# Minibinder variants against the LexA repressor

The target is the LexA repressor from an unclassified Marinomonas, possibly just one domain of it.

Target sequence: MSSAASMTNQRLDIARKFLSMPSSEQKWMEPAFENAALFHLQSALMGLLQEVKQAYHLSSEIDLLKLSQDAKSKQISIPVINELMELQANQSSWFSQLQHAFEASLKCHPNFYNAKQSNLIVSAVDDRSASMTYLNALTELTLRFREESSEY

Starting binder: NKVTPDKLRDFFKDLQKDPRKIGKSYLKVPGVTADDVLNLDLDAVDFSDEEAVARVIFLFAAGGSN

All structures and rankings here come from prediction, and none from measurement.

## Helix 1, the central loop and helix 3

The first variant, F11A/F12Y/Y26V, ranks lower than the starting design, which remains the running best. In binder helix 1, F11 lies against target K17, F18 and M21, and F12 also meets target F18. In the binder's central loop, Y26 covers target M7, M46, G47, Q50 and I62. The variant cannot be placed reliably on the target. Shrinking aromatic side chains probably removes useful packing, but the substitutions' effects cannot be separated.

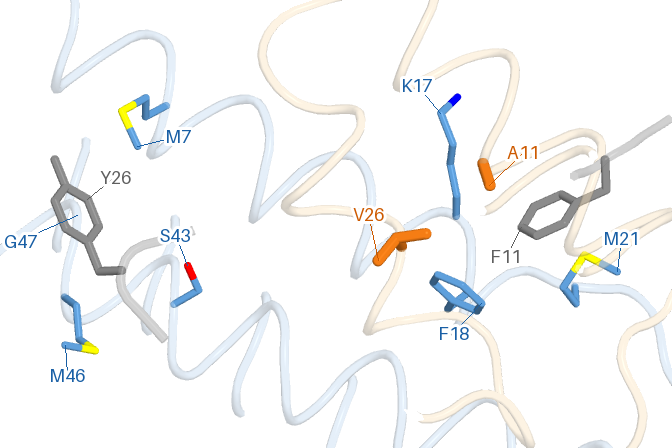
Y26V and F11A laid onto the earlier pose near target M7, F18, M21 and M46, with old side chains gray, new ones orange and target residues blue. Throughout, dashed lines are the polar contacts of just the one model drawn; only those that persist from model to model count as bonds in the text.

K24G, in the central loop, ranks about level with the running best and is not kept. The lysine rests on target M7, whereas glycine only grazes target M7 and R11. Binder G23 gains a backbone hydrogen bond to target R11, which may offset the lost packing.

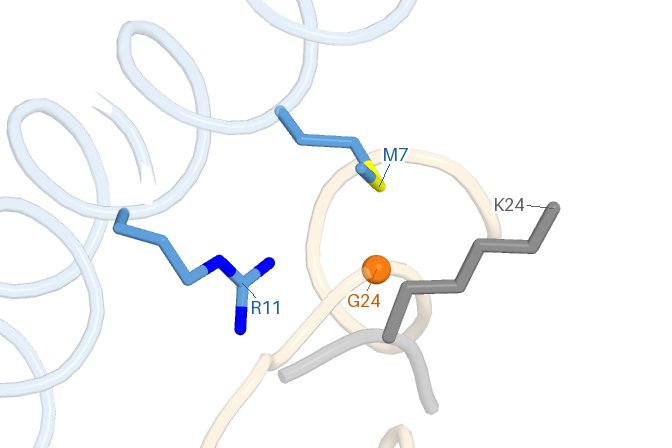
K24G beside target M7 and R11.

K24G/F58K/A61G comes out ahead in the prediction and becomes the running best. Binder G24 now makes a backbone hydrogen bond to target R11, and binder S25 packs against that arginine. In helix 3, K58 gives up most of the phenylalanine's contact with target P110, and G61 loses the alanine's packing on target A36. Since K24G alone changes little, the gain seems to need at least one helix 3 substitution, perhaps by letting the binder settle differently.

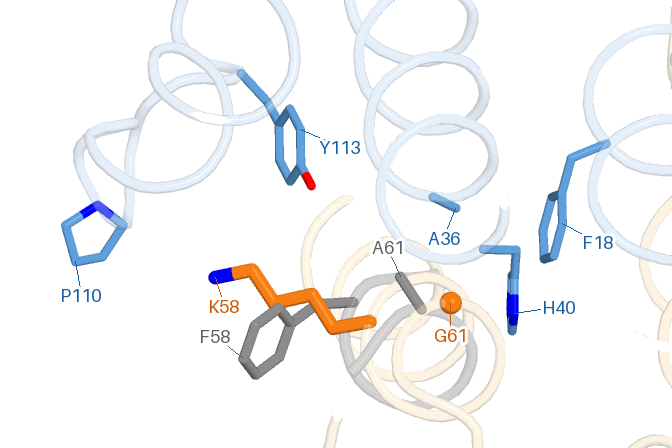
A61G and F58K near target F18, A36, H40 and P110.

Y26F ranks lower than this new running best. The phenylalanine keeps the loop's backbone hydrogen bond to target S43 and still covers target M7, M46, G47 and Q50, but no longer reaches target I62. Binder L15, S25 and L27 also lose packing on target K17, R11 and M46, respectively. Only a hydroxyl is removed, so the tyrosine's polar tip may help seat the loop.

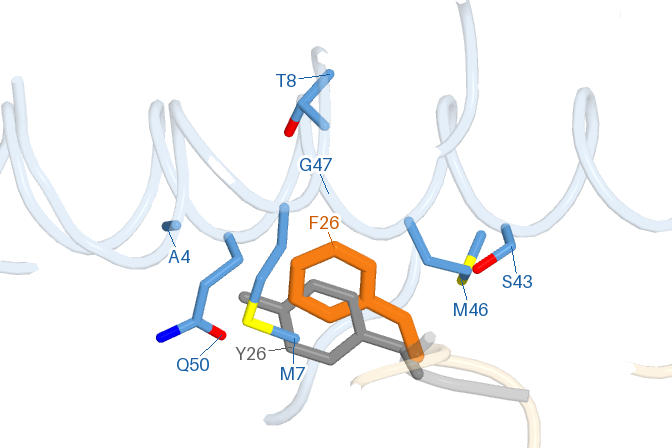
Y26F among target M7, S43, M46, G47 and Q50.

With N1R/Y26M/E50Q, the design falls far behind in the prediction. Binder M26 holds on to target M46 and Q50 but loses target M7, G47 and I62, and the salt bridge from binder K21 to target D13 disappears. Binder position 1 stays peripheral, while Q50 in helix 3 adds a hydrogen bond to target W28. Replacing a broad ring with a flexible chain is a plausible cause, though this variant does not isolate it.

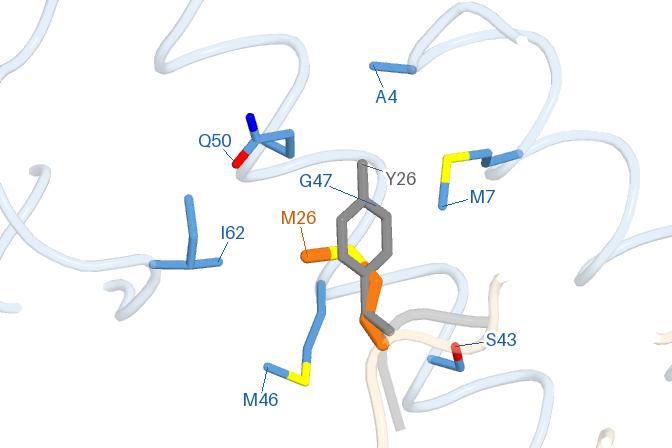
Y26M near target M7, M46, G47, Q50 and I62.

## The N-terminus and the middle of helix 3

V3I leaves the ranking essentially unchanged and is not carried forward. In the running best, binder V3 touches target S24 and shares a backbone hydrogen bond with target S23. Isoleucine instead lies against M21 and P22 of the same target loop, and binder R20 gains a backbone hydrogen bond to target R11. This looks like an even exchange.

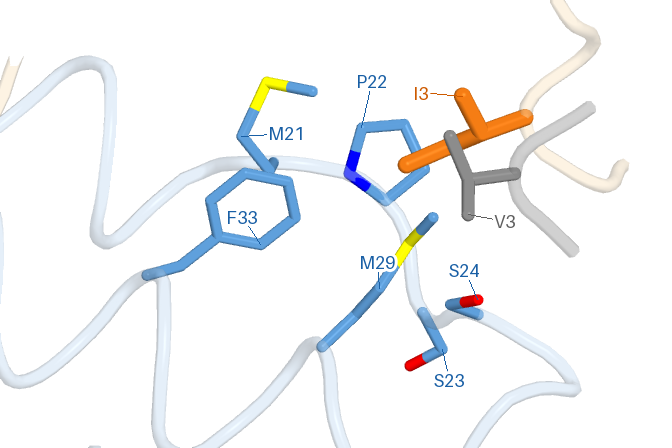
V3I beside target M21, P22, S23 and S24.

A54P ranks far lower. Binder A54 sits in helix 3 and only brushes target W28, yet with proline there the prediction finds no dependable arrangement of the complex. Proline lacks the backbone NH that a helix uses for hydrogen bonding, so a distorted helix is a likelier explanation than a lost contact.

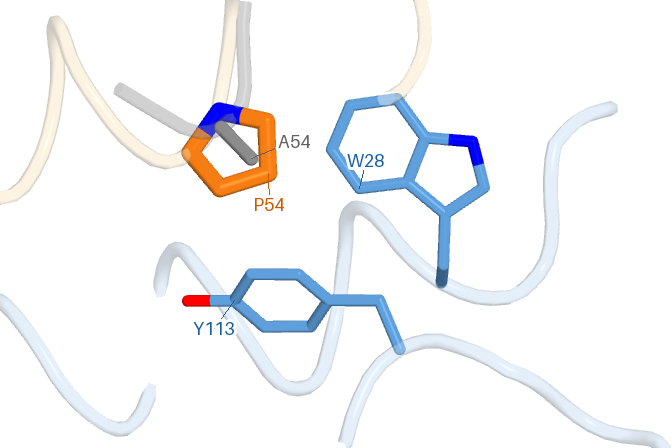
A54P laid onto the earlier pose, with target W28 and Y113.

K58W comes out far ahead in the prediction and becomes the running best. Where the lysine hardly reaches target P110, the tryptophan lies against target H109 and P110. Binder E50 and S65 gain packing on target Q26 and F39, respectively, and binder G64 adds a backbone hydrogen bond to target R11. A broad, flat ring suits a proline surface and probably anchors helix 3, outweighing losses such as the backbone bond from binder Y26 to target S43.

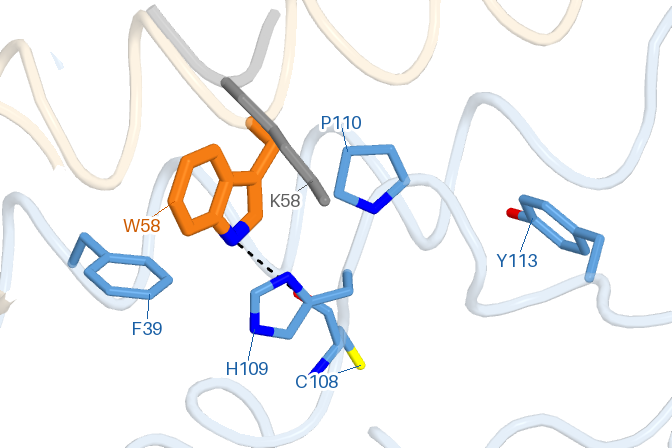
K58W near target F39, C108, H109, P110 and Y113.

## The central loop and the edges of the interface

I22E, at the end of helix 1, ranks about the same and is not kept. The isoleucine only skims target R11, while the glutamate rests against target M7. Binder D14 gains a salt bridge to target K17 as binder K21 loses its links to target R11 and D13. The polar contacts appear to rearrange without net benefit.

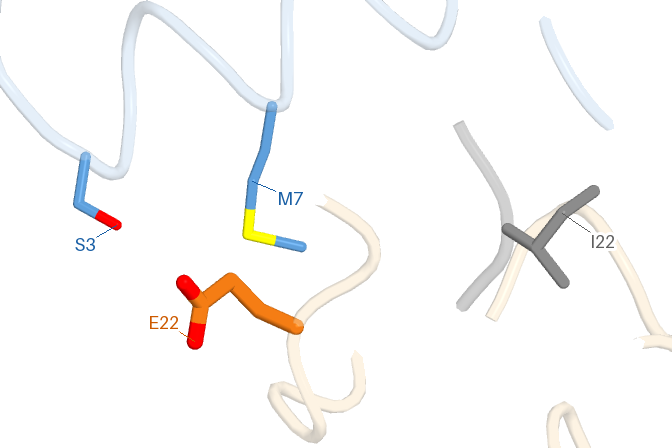
I22E near target S3 and M7, with the old binder laid onto the new pose.

K2I/S25R/E50N also comes out level, so the running best stands. Binder I2 loosens the lysine's contact with target E25. Binder R25 stays on target M7 but lacks the serine's hydrogen bond to target S43, while binder N50 stays on target W28 and hydrogen-bonds to target Q26. These positions may be tolerant, or their effects may cancel.

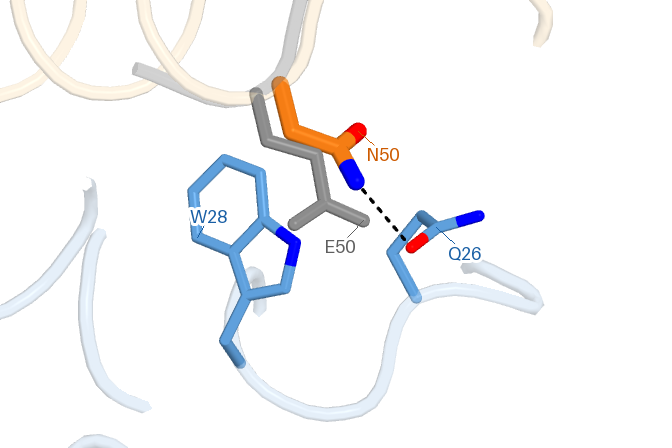
E50N beside target Q26 and W28.

The prediction puts N1W/F11Q/L27Q behind the running best. Binder W1 finds new packing on target Q26 and M29. However, Q11 in helix 1 loses target K17 and F18, and Q27 in the central loop loses target F39 and M46. Binder L8 and F12 also come away from target F33. Polar amides are probably poor replacements on these largely nonpolar surfaces, although no single substitution can be blamed.

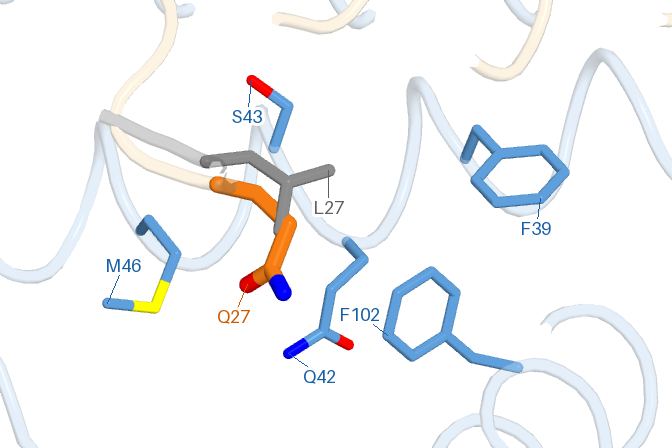
L27Q among target F39, Q42, S43, M46 and F102.

I22N/V53I/S65K ranks far lower. Binder N22 makes little contact, and binder I53 extends the valine's packing from target W28 to M29. At the end of helix 3, S65 fits against target F39 and H40 with a backbone hydrogen bond to target S43, and lysine loses all of this. Binder K21 also loses its links to target R11 and D13, but that happens with I22E at no evident cost. Suspicion therefore falls on the long, charged K65, without proof.

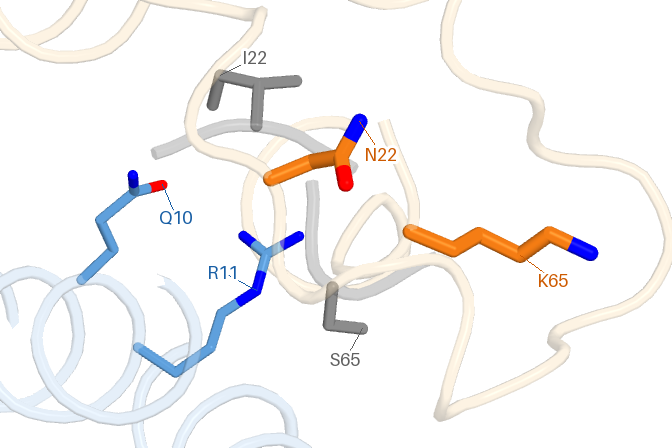
S65K and I22N near target Q10 and R11, with the old binder laid onto the new pose.

## Helix 3 against target F39 and H40

A62L comes out far behind in the prediction. The methyl group of binder A62 rests against target F39, and with leucine there is no trustworthy model of the complex. The helix probably lies too close to the target here to accommodate the larger side chain.

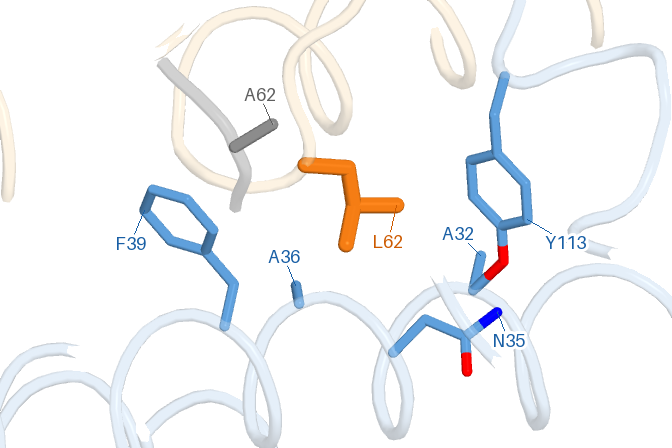
A62L near target A32, N35, A36 and F39.

F60Y ranks lower than the running best. Either binder residue makes a backbone hydrogen bond to target H40, and the added hydroxyl finds no target partner. Binder G64 loses its backbone bond to target R11, but so it does in the level-ranking K2I/S25R/E50N. The contacts leave this result largely unexplained.

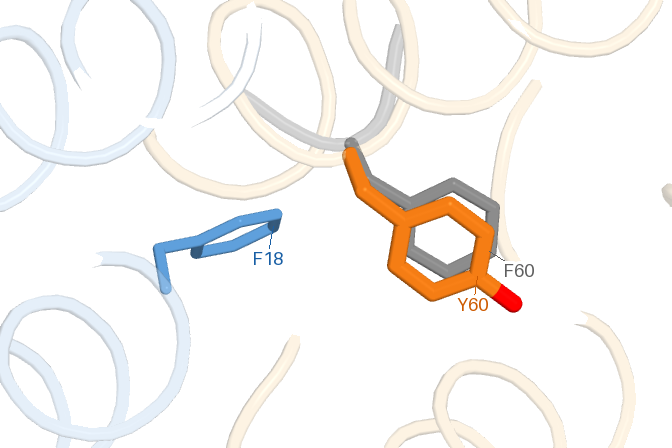
F60Y with target F18.

With A62I, the design ranks lower. The binder's isoleucine touches target F39 as the alanine does, gaining nothing for its bulk. Together with A62L, this suggests that space is limited at this position, and isoleucine's branching near the backbone is also less suited to a helix.

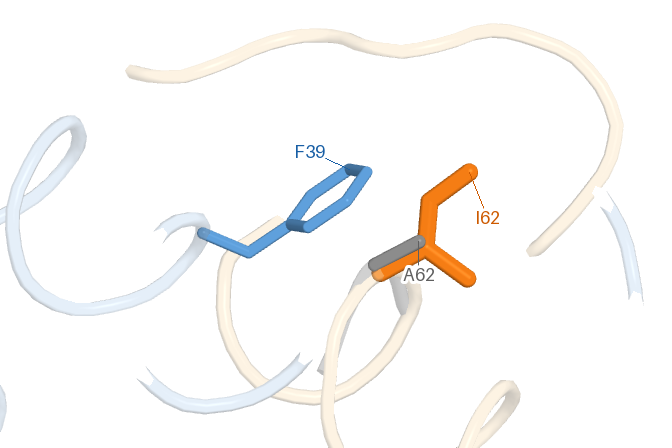
A62I beside target F39.

## Helix 1 against target I14

K21R makes no appreciable difference to the ranking and is not kept. Like the lysine, the binder's arginine lies on target I14, makes a backbone hydrogen bond to target R11 and leaves a positive charge near target K17. The salt bridge to target D13 disappears, which suggests that it contributes little.

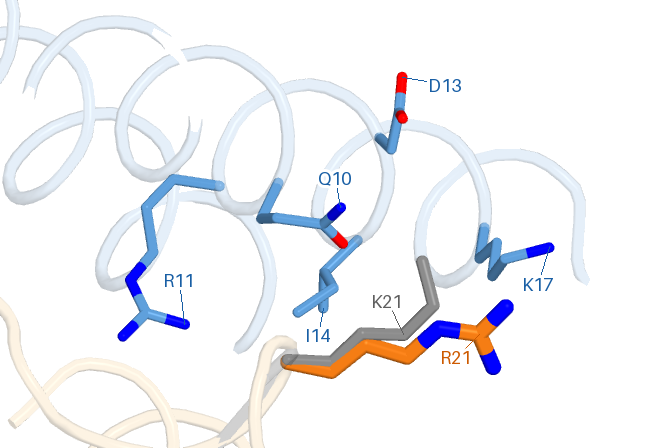
K21R among target R11, D13, I14 and K17.

P19L ranks higher and becomes the running best. Binder P19 has no consistent contact with the target, whereas leucine packs against target I14. Nearby, binder D18 forms a salt bridge with target K17, and binder I22 settles onto target Q10 and R11. Binder K21 gives up its links to target R11 and D13, and binder L8 leaves target F33. Leucine probably helps by covering a nonpolar side chain, and removing proline may also let helix 1 fit better.

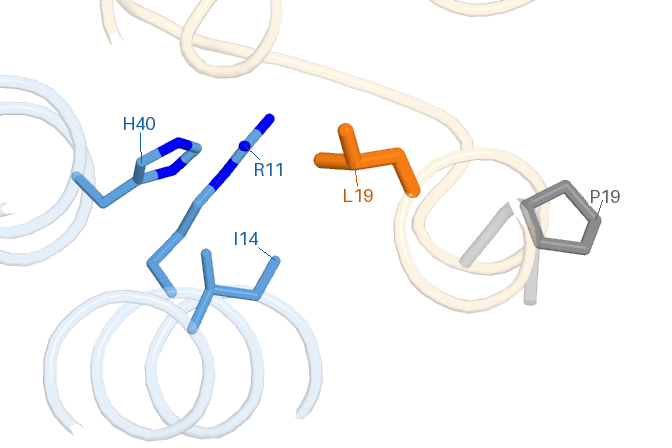
P19L near target R11, I14 and H40.

## The whole interface

The best design overall carries P19L/K24G/F58W/A61G, with position 58 changed by way of lysine. It ranks far higher than the start, and its interface is predicted with confidence.

Final binder: NKVTPDKLRDFFKDLQKDLRKIGGSYLKVPGVTADDVLNLDLDAVDFSDEEAVARVIWLFGAGGSN

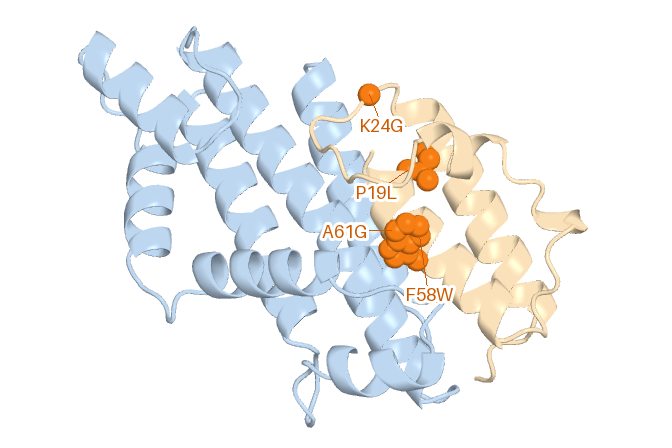
The final complex, with the target pale blue, the binder pale orange and the side chains that differ from the start as orange spheres.

The predictions favor a binder that covers the target's nonpolar patches with helix 1, the central loop and helix 3. The clearest gains come from tryptophan at binder position 58, against target P110, and leucine at 19, against target I14. In the loop, tyrosine at 26 is preferred even to phenylalanine over target M7, M46, G47 and Q50. Combined substitutions suggest keeping binder F11 and L27 hydrophobic, facing target F18 and F102, respectively. Binder E50, V53, A54 and I57 complete the modelled packing around target W28.

Where the binder's backbone approaches the target, the predictions favor small residues. The best design has G24 and G61 hydrogen-bonding to target R11 and H40, respectively, and A62 and S65 against target F39, though only at 62 do single substitutions show the preference. The predictions argue against bulky side chains at binder position 62, proline at 54, tyrosine at 60 and, less certainly, lysine at 65. The substitutions tried singly at binder positions 3, 21 and 22 shift contacts without improving predicted binding.